Q: The target is Endoribonuclease YbeY from Mycoplasmopsis pulmonis: MNIINITNKSNFRFMYKKEFLKIMDIIQEKFNFKKRISVDLLITDNKEVRENNLLYRNVDKETDVLSFPFGDPDFFDHLDFIPLGSIIISHEKIVAQALEFNHSKKREFCYLFTHSLLHLLGYDHKEEDEEKIMNQYTKEIVEKLNIYR

The starting minibinder is: MESAFVRFAERVFEALRERLRKKDDREKIAQYAINFLLYFLRQLAERGDDEDVERVREILEEAADLIEKYSDDPSVLNVVRVLRRRR

Predicted starting complex, target first:
Amino acid sequence: MNIINITNKSNFRFMYKKEFLKIMDIIQEKFNFKKRISVDLLITDNKEVRENNLLYRNVDKETDVLSFPFGDPDFFDHLDFIPLGSIIISHEKIVAQALEFNHSKKREFCYLFTHSLLHLLGYDHKEEDEEKIMNQYTKEIVEKLNIYR
Amino acid sequence: MESAFVRFAERVFEALRERLRKKDDREKIAQYAINFLLYFLRQLAERGDDEDVERVREILEEAADLIEKYSDDPSVLNVVRVLRRRR
């Protein structure tokens, strides 16, 4: 069973752990990981995400998610599981985006989580081909959950 | 005697240490090391003081020393300096 460690430092009622675990199962299968994968998830607010973005990325702006990969996929062959990395999410930004795009909160959280996992695997928005791949995989995975809107 | 928490920290930084000694991709590996450092500092903040916490703090000090030894990137070194103050 894949592992997600969730810390919620906010008053937001986070209700999507089961969906996030299903996304991790799909990622494990899609990328043919032979071991359990693990992710650390912090749910917090815009202020904390901005502080982390400034401190650790030297960029002073709010963003919806920060992803901190722990290594390339084969980096942990000596472990019995694969720690992909840490993800920090602003619930405020995601809720606002859900409203702006007329999506459910579930859809927006699941889309963002999927996208963040791909980033932990080494996909990067800076390359046009990788951005297209990330968007395609994200859409496919969210559709497998039957989360359309 | 080692708990799973201490064992995870030790095995991850052992792998990072081995990769940092090689010349290839040192700055990339140093960034991975910072990401693990950030993770463990957050985990330590959620725990009380005990033998496991103290041992992990020692591992994080060793990781910070290795990053400073092998990285030439001022932004990486600045993050390490900030993280040492937050221990």

A: Every structure and binding effect here is computed, not measured.

Q: What do A15Y and Y32E do to the binder?

A: Predicted binding is weaker. Tyr15, in helix 1, gains packing on target Phe75. But Tyr32, in helix 2, lies along the target's Pro69 to Asp72 and hydrogen-bonds to Asp72, whereas Glu32 only grazes this stretch. Lost packing and an acid near an acid may both contribute. The parent sequence stays.

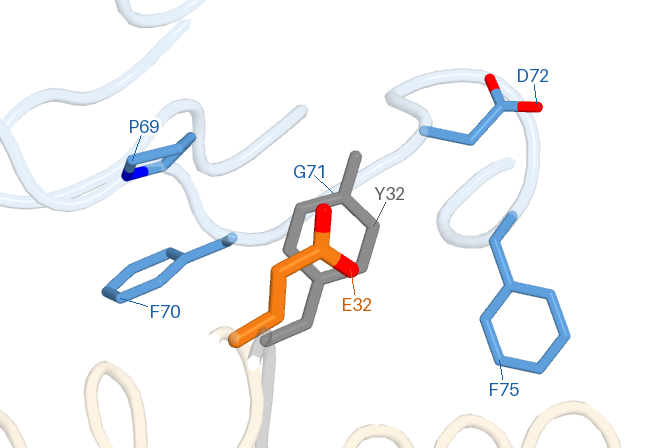
Y32E beside target Pro69 to Asp72 and Phe75, with the old side chain gray, the new one orange and target residues blue. These views use one predicted model apiece and draw its polar contacts as dashes; the text goes by what most predictions agree on, which may be fewer bonds.

Q: How about R11Q with L38F?

A: The pair is computed to be favorable and enters the parent sequence. Gln11 keeps arginine's packing on target Leu79 but drops its hydrogen bonds to His78. In helix 2, Phe38 retains leucine's contact with target Phe68 and trades Tyr56 for Asn52 and Ile88. Binder Val12 and Ala15 also settle against target phenylalanines, so better nonpolar packing may outweigh the lost bonds.

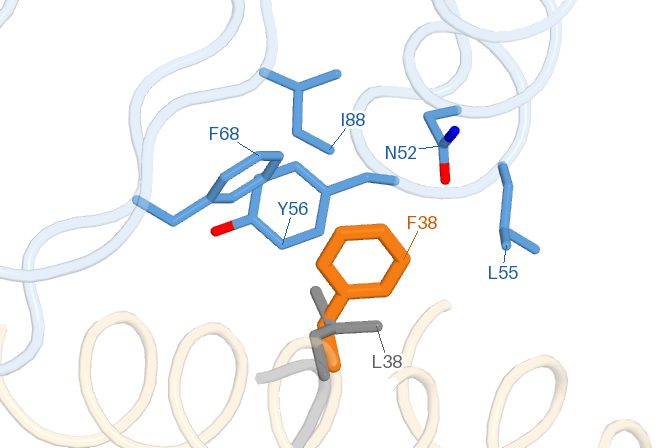
L38F with target Asn52, Tyr56, Phe68 and Ile88.

Q: And V12I with A15V, both in helix 1?

A: Predicted binding is stronger, and both mutations carry forward. Ile12 keeps target Phe70 and exchanges Phe76 for Pro83, while Val15 meets Phe75 and Phe76 as alanine does. Slightly larger branched side chains plausibly fill this greasy patch better.

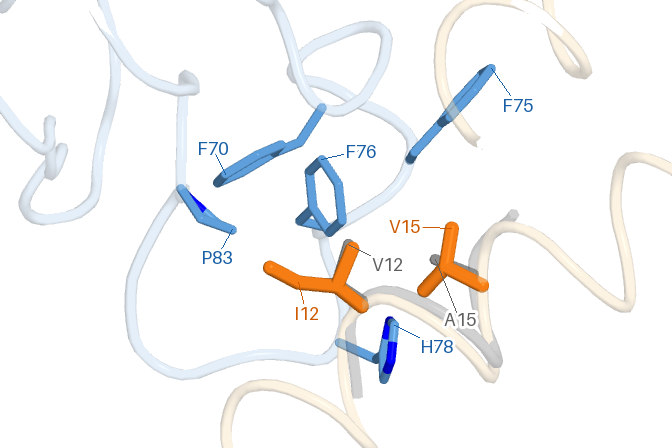
V12I and A15V with target Phe70, Phe75, Phe76 and Pro83.

Q: What follows from R19F and Y39H?

A: This variant is inferior by the score and is dropped. Phe19, in helix 1, rests on target Phe75 like the arginine. His39, in helix 2, preserves tyrosine's hydrogen bond to target Asp40 and its packing on Asp40, Phe70 and Ser86. Binder Phe8 loses target Phe70, but otherwise the contacts offer little explanation.

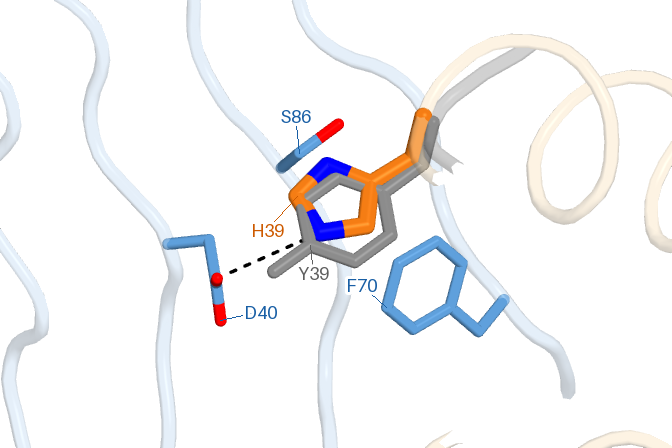
Y39H with target Asp40, Phe70 and Ser86.

Q: What about L16H, F38I and N78R together?

A: They are predicted to be helpful and join the parent sequence. Leu16 hardly reaches target Phe70, whereas His16 hydrogen-bonds to its backbone. Ile38 keeps target Phe68 and returns to Tyr56, leaving Asn52 and Ile88. In helix 4, Arg78 replaces an asparagine with no stable partner, bonding to target Leu55's backbone and packing on Asn58. The new backbone bonds may matter, though no mutation is isolated.

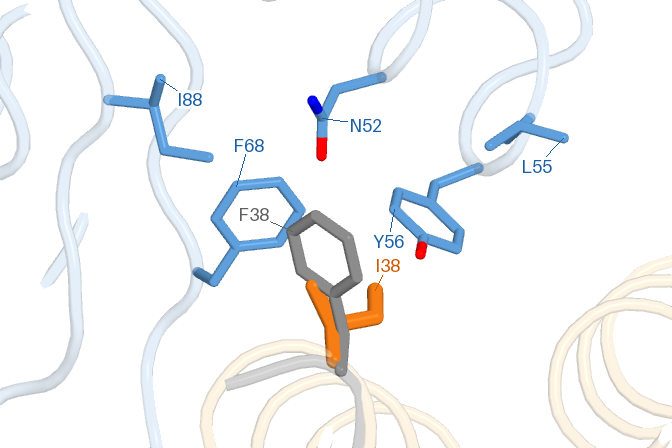
F38I with target Asn52, Tyr56, Phe68 and Ile88.

Q: How do Y39N and L83A fare?

A: Predicted binding is far weaker, so neither is kept. No reliable binding arrangement emerges, leaving new contacts unknown. Both mutations shrink side chains that touch the target: Tyr39 at Asp40 and Phe70, and helix 4's Leu83 at Tyr56. Too little bulk may remain.

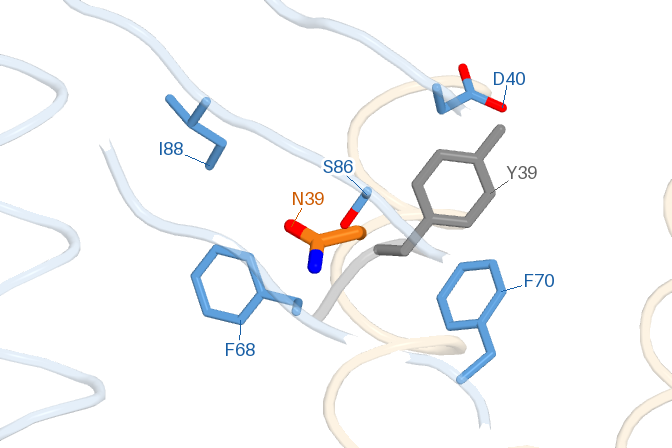
Y39N overlaid on the parent's pose, with target Asp40, Phe70 and Ser86.

Q: And Y39H with L83N?

A: This is computed to be strongly unfavorable, and the parent sequence stands. His39 still packs on target Asp40 and Phe70 but lacks the hydrogen bond, and polar Asn83 lets go of target Tyr56. The binder shifts, with Ile38 leaving target Phe68. Leucine may help anchor that side of the interface.

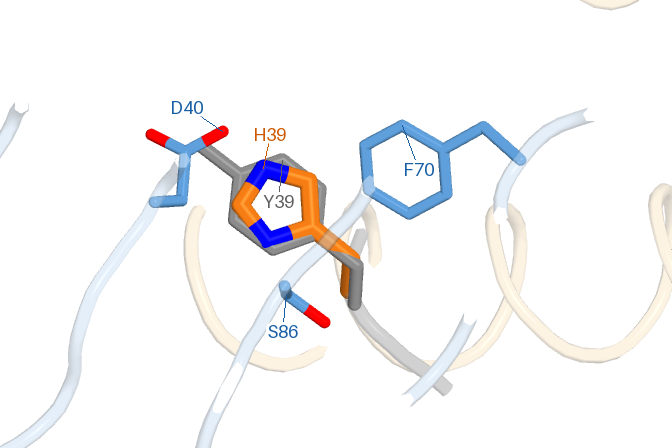
Y39H with target Asp40, Phe70 and Ser86.

Q: What do V82I and R85G do in helix 4?

A: They are predicted to be harmless, with no clear gain, and are not adopted. Ile82 packs on target Leu55 just as valine does, suggesting either branched side chain serves. Neither Arg85 nor Gly85 holds a lasting target contact.

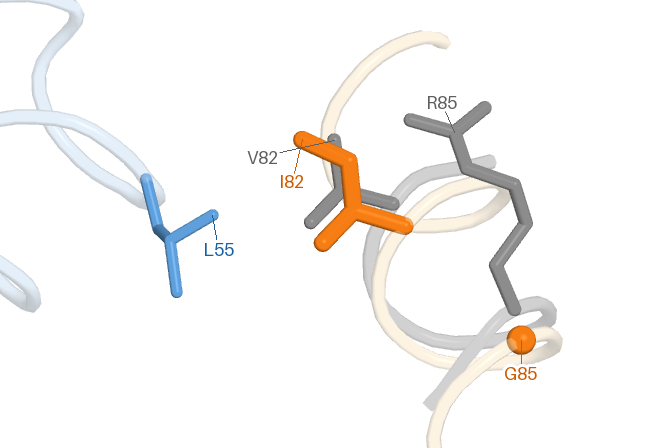
V82I and R85G with target Leu55.

Q: What about F8L with Q43K?

A: Predicted binding is about the same, so the parent sequence remains. In helix 1, the smaller Leu8 keeps phenylalanine's contact with target Phe81 but loses Pro83. In helix 2, Lys43 replaces an unengaged glutamine and forms a salt bridge with target Asp40, as does binder Arg42. These gains bring no net benefit.

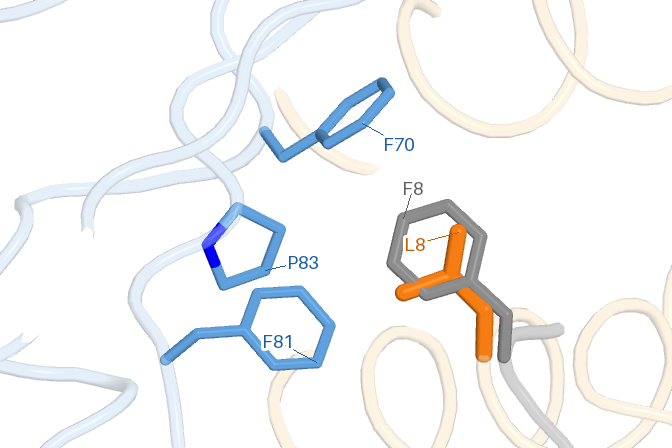
F8L with target Phe70, Phe81 and Pro83.

Q: How does the combination V15S, N35I and L83W do?

A: It is far inferior by the score and is discarded, with no dependable pose to inspect. Serine removes Val15's nonpolar surface from target Phe75 and Phe76. Isoleucine cannot reproduce the side-chain hydrogen bond from helix 2's Asn35 to target Pro69's backbone. Tryptophan may crowd target Tyr56 where Leu83 fits. Any could be responsible.

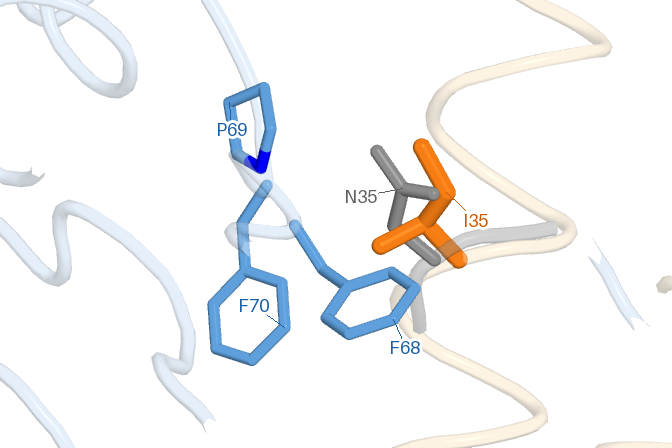
N35I overlaid on the parent's pose, with target Phe68, Pro69 and Phe70.

Q: And V15Y, R42T and R86K?

A: These are predicted to be very harmful and are left out. Tyr15 keeps valine's partners, adds packing on target Leu79 and bonds to the His78 and Leu79 backbones. Lys86, in helix 4, meets target Leu55 like arginine. The shorter Thr42 nearly loses Arg42's contact with target Leu42, which may matter, but the contacts hardly explain so large a drop.

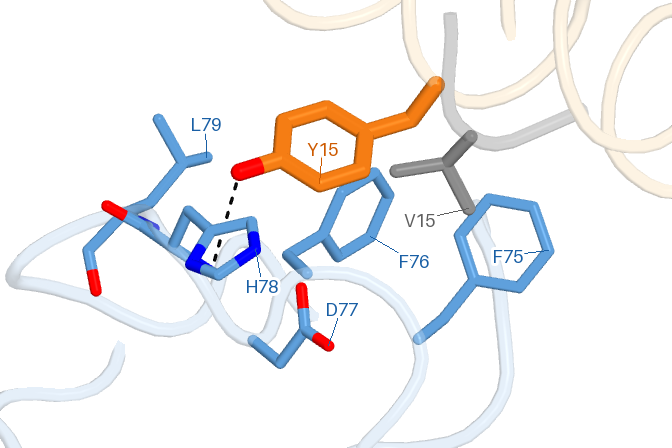
V15Y with target Phe75, Phe76, His78 and Leu79.

Q: What happens with R19K, Y39H and R87L?

A: The variant is level by the score and is not retained. Lys19 packs on target Phe75 like arginine, and binder loop position 87 stays unengaged. His39 loses the bond to target Asp40 but keeps the packing and adds Ser86. Histidine can evidently be tolerated, which casts suspicion on its earlier companions, R19F and L83N.

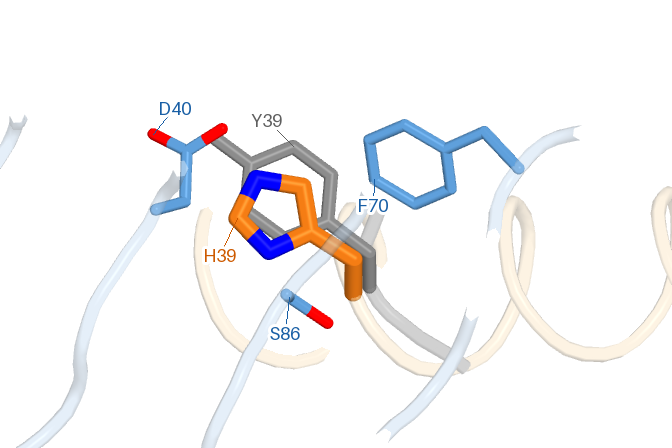
Y39H with target Asp40, Phe70 and Ser86.

Q: And Y39H paired with Q43K?

A: The pair is computed to be roughly neutral, leaving the parent sequence in place. His39 again keeps ring packing without the hydrogen bond, while binder Lys43 and Arg42 form salt bridges with target Asp40. The ring may matter more than that bond.

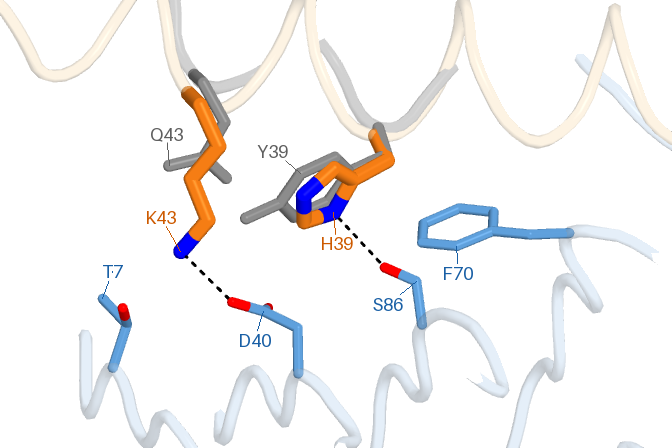
Y39H and Q43K with target Asp40, Phe70 and Ser86.

Q: What about Y39E with V82A?

A: Predicted binding is much weaker, no trustworthy pose appears, and both are rejected. Glu39 removes the ring from target Phe70 and would put a negative charge near Asp40. Ala82 offers target Leu55 less surface than valine. Repulsion and lost packing are both plausible causes.

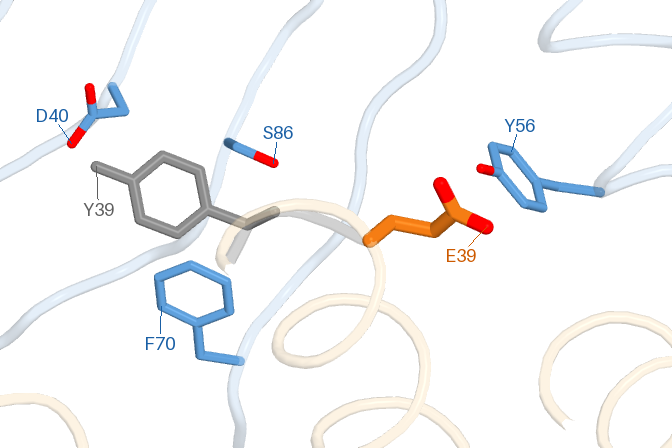
Y39E overlaid on the parent's pose, with target Asp40, Phe70 and Ser86.

Q: How do R19E and Y32L compare?

A: They are computed to be unfavorable and are set aside. Glu19 still touches target Phe75, though with reversed charge. Leu32 covers target Pro69 to Gly71 but loses tyrosine's contacts with Phe75 and Asp72, including the hydrogen bond. Binder Lys28's salt bridge to Asp72 also disappears. As with Glu32, losing the long, hydroxyl-tipped ring probably costs something.

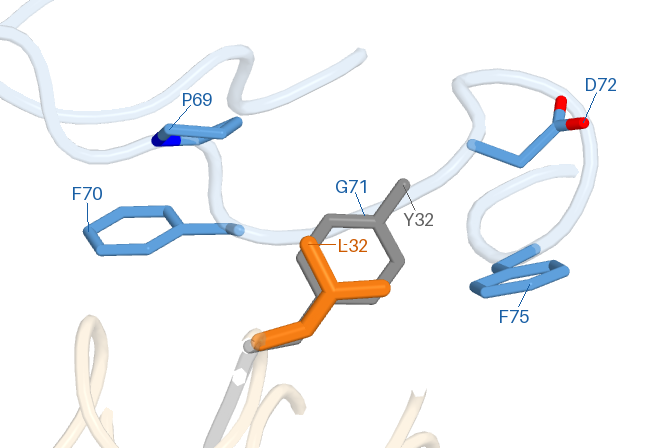
Y32L with target Pro69 to Asp72 and Phe75.

Q: And I12L with L83N?

A: The variant is inferior by the score and is not kept. Leu12 holds target Phe76 and swaps isoleucine's Pro83 contact for Phe70. Asn83 only brushes target Tyr56. Every variant replacing Leu83 loses ground, suggesting that leucine matters, although it never changes alone.

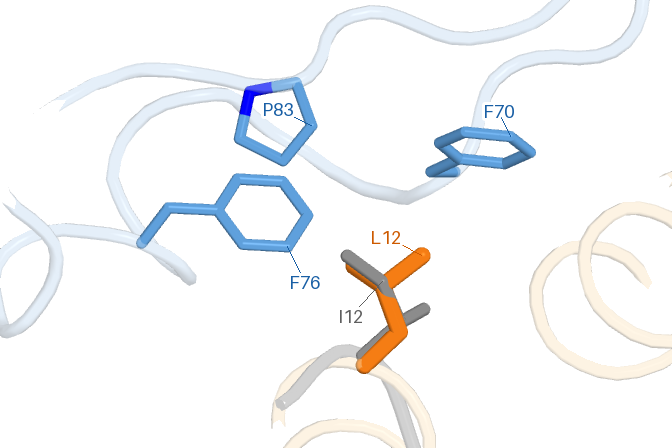
I12L with target Phe70, Phe76 and Pro83.

Q: Which design is best overall, and what does this target want?

A: The best carries R11Q, V12I, A15V, L16H, L38I and N78R. Its predicted binding is far stronger than the start's, with a confidently modelled interface: MESAFVRFAEQIFEVHRERLRKKDDREKIAQYAINFLIYFLRQLAERGDDEDVERVREILEEAADLIEKYSDDPSVLRVVRVLRRRR

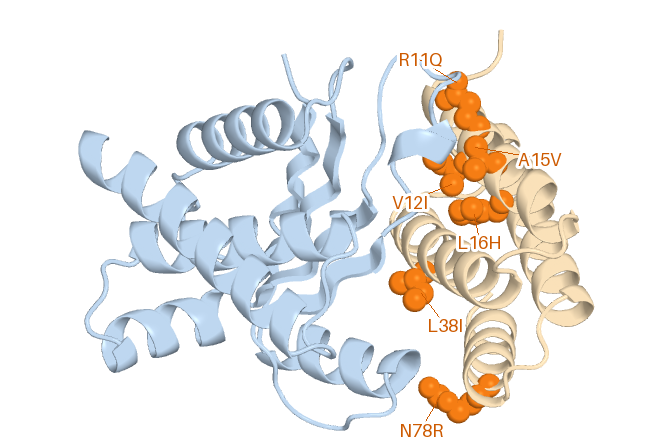
The final complex, with the target pale blue, the binder pale orange and side chains differing from the start as orange spheres.

A: The predictions favor branched nonpolar side chains at binder positions 12 and 15, against target Phe75, Phe76 and Pro83, and at 38, 82 and 83, against target Phe68, Leu55 and Tyr56. They favor tyrosine at 32, along target Pro69 to Asp72, and a ring at 39, tyrosine or histidine, between target Asp40 and Phe70. Binder His16, Asn35 and Arg78 supply hydrogen bonds to the target backbone, while Lys28 pairs with target Asp72 and Arg42 rests on target Leu42.

Because mutations come in groups, individual blame is uncertain. Still, the predictions argue against acids at binder positions 32 and 39, serine or tyrosine at 15, losing the ring at 39, and replacing Leu83 with something tiny, polar or very bulky.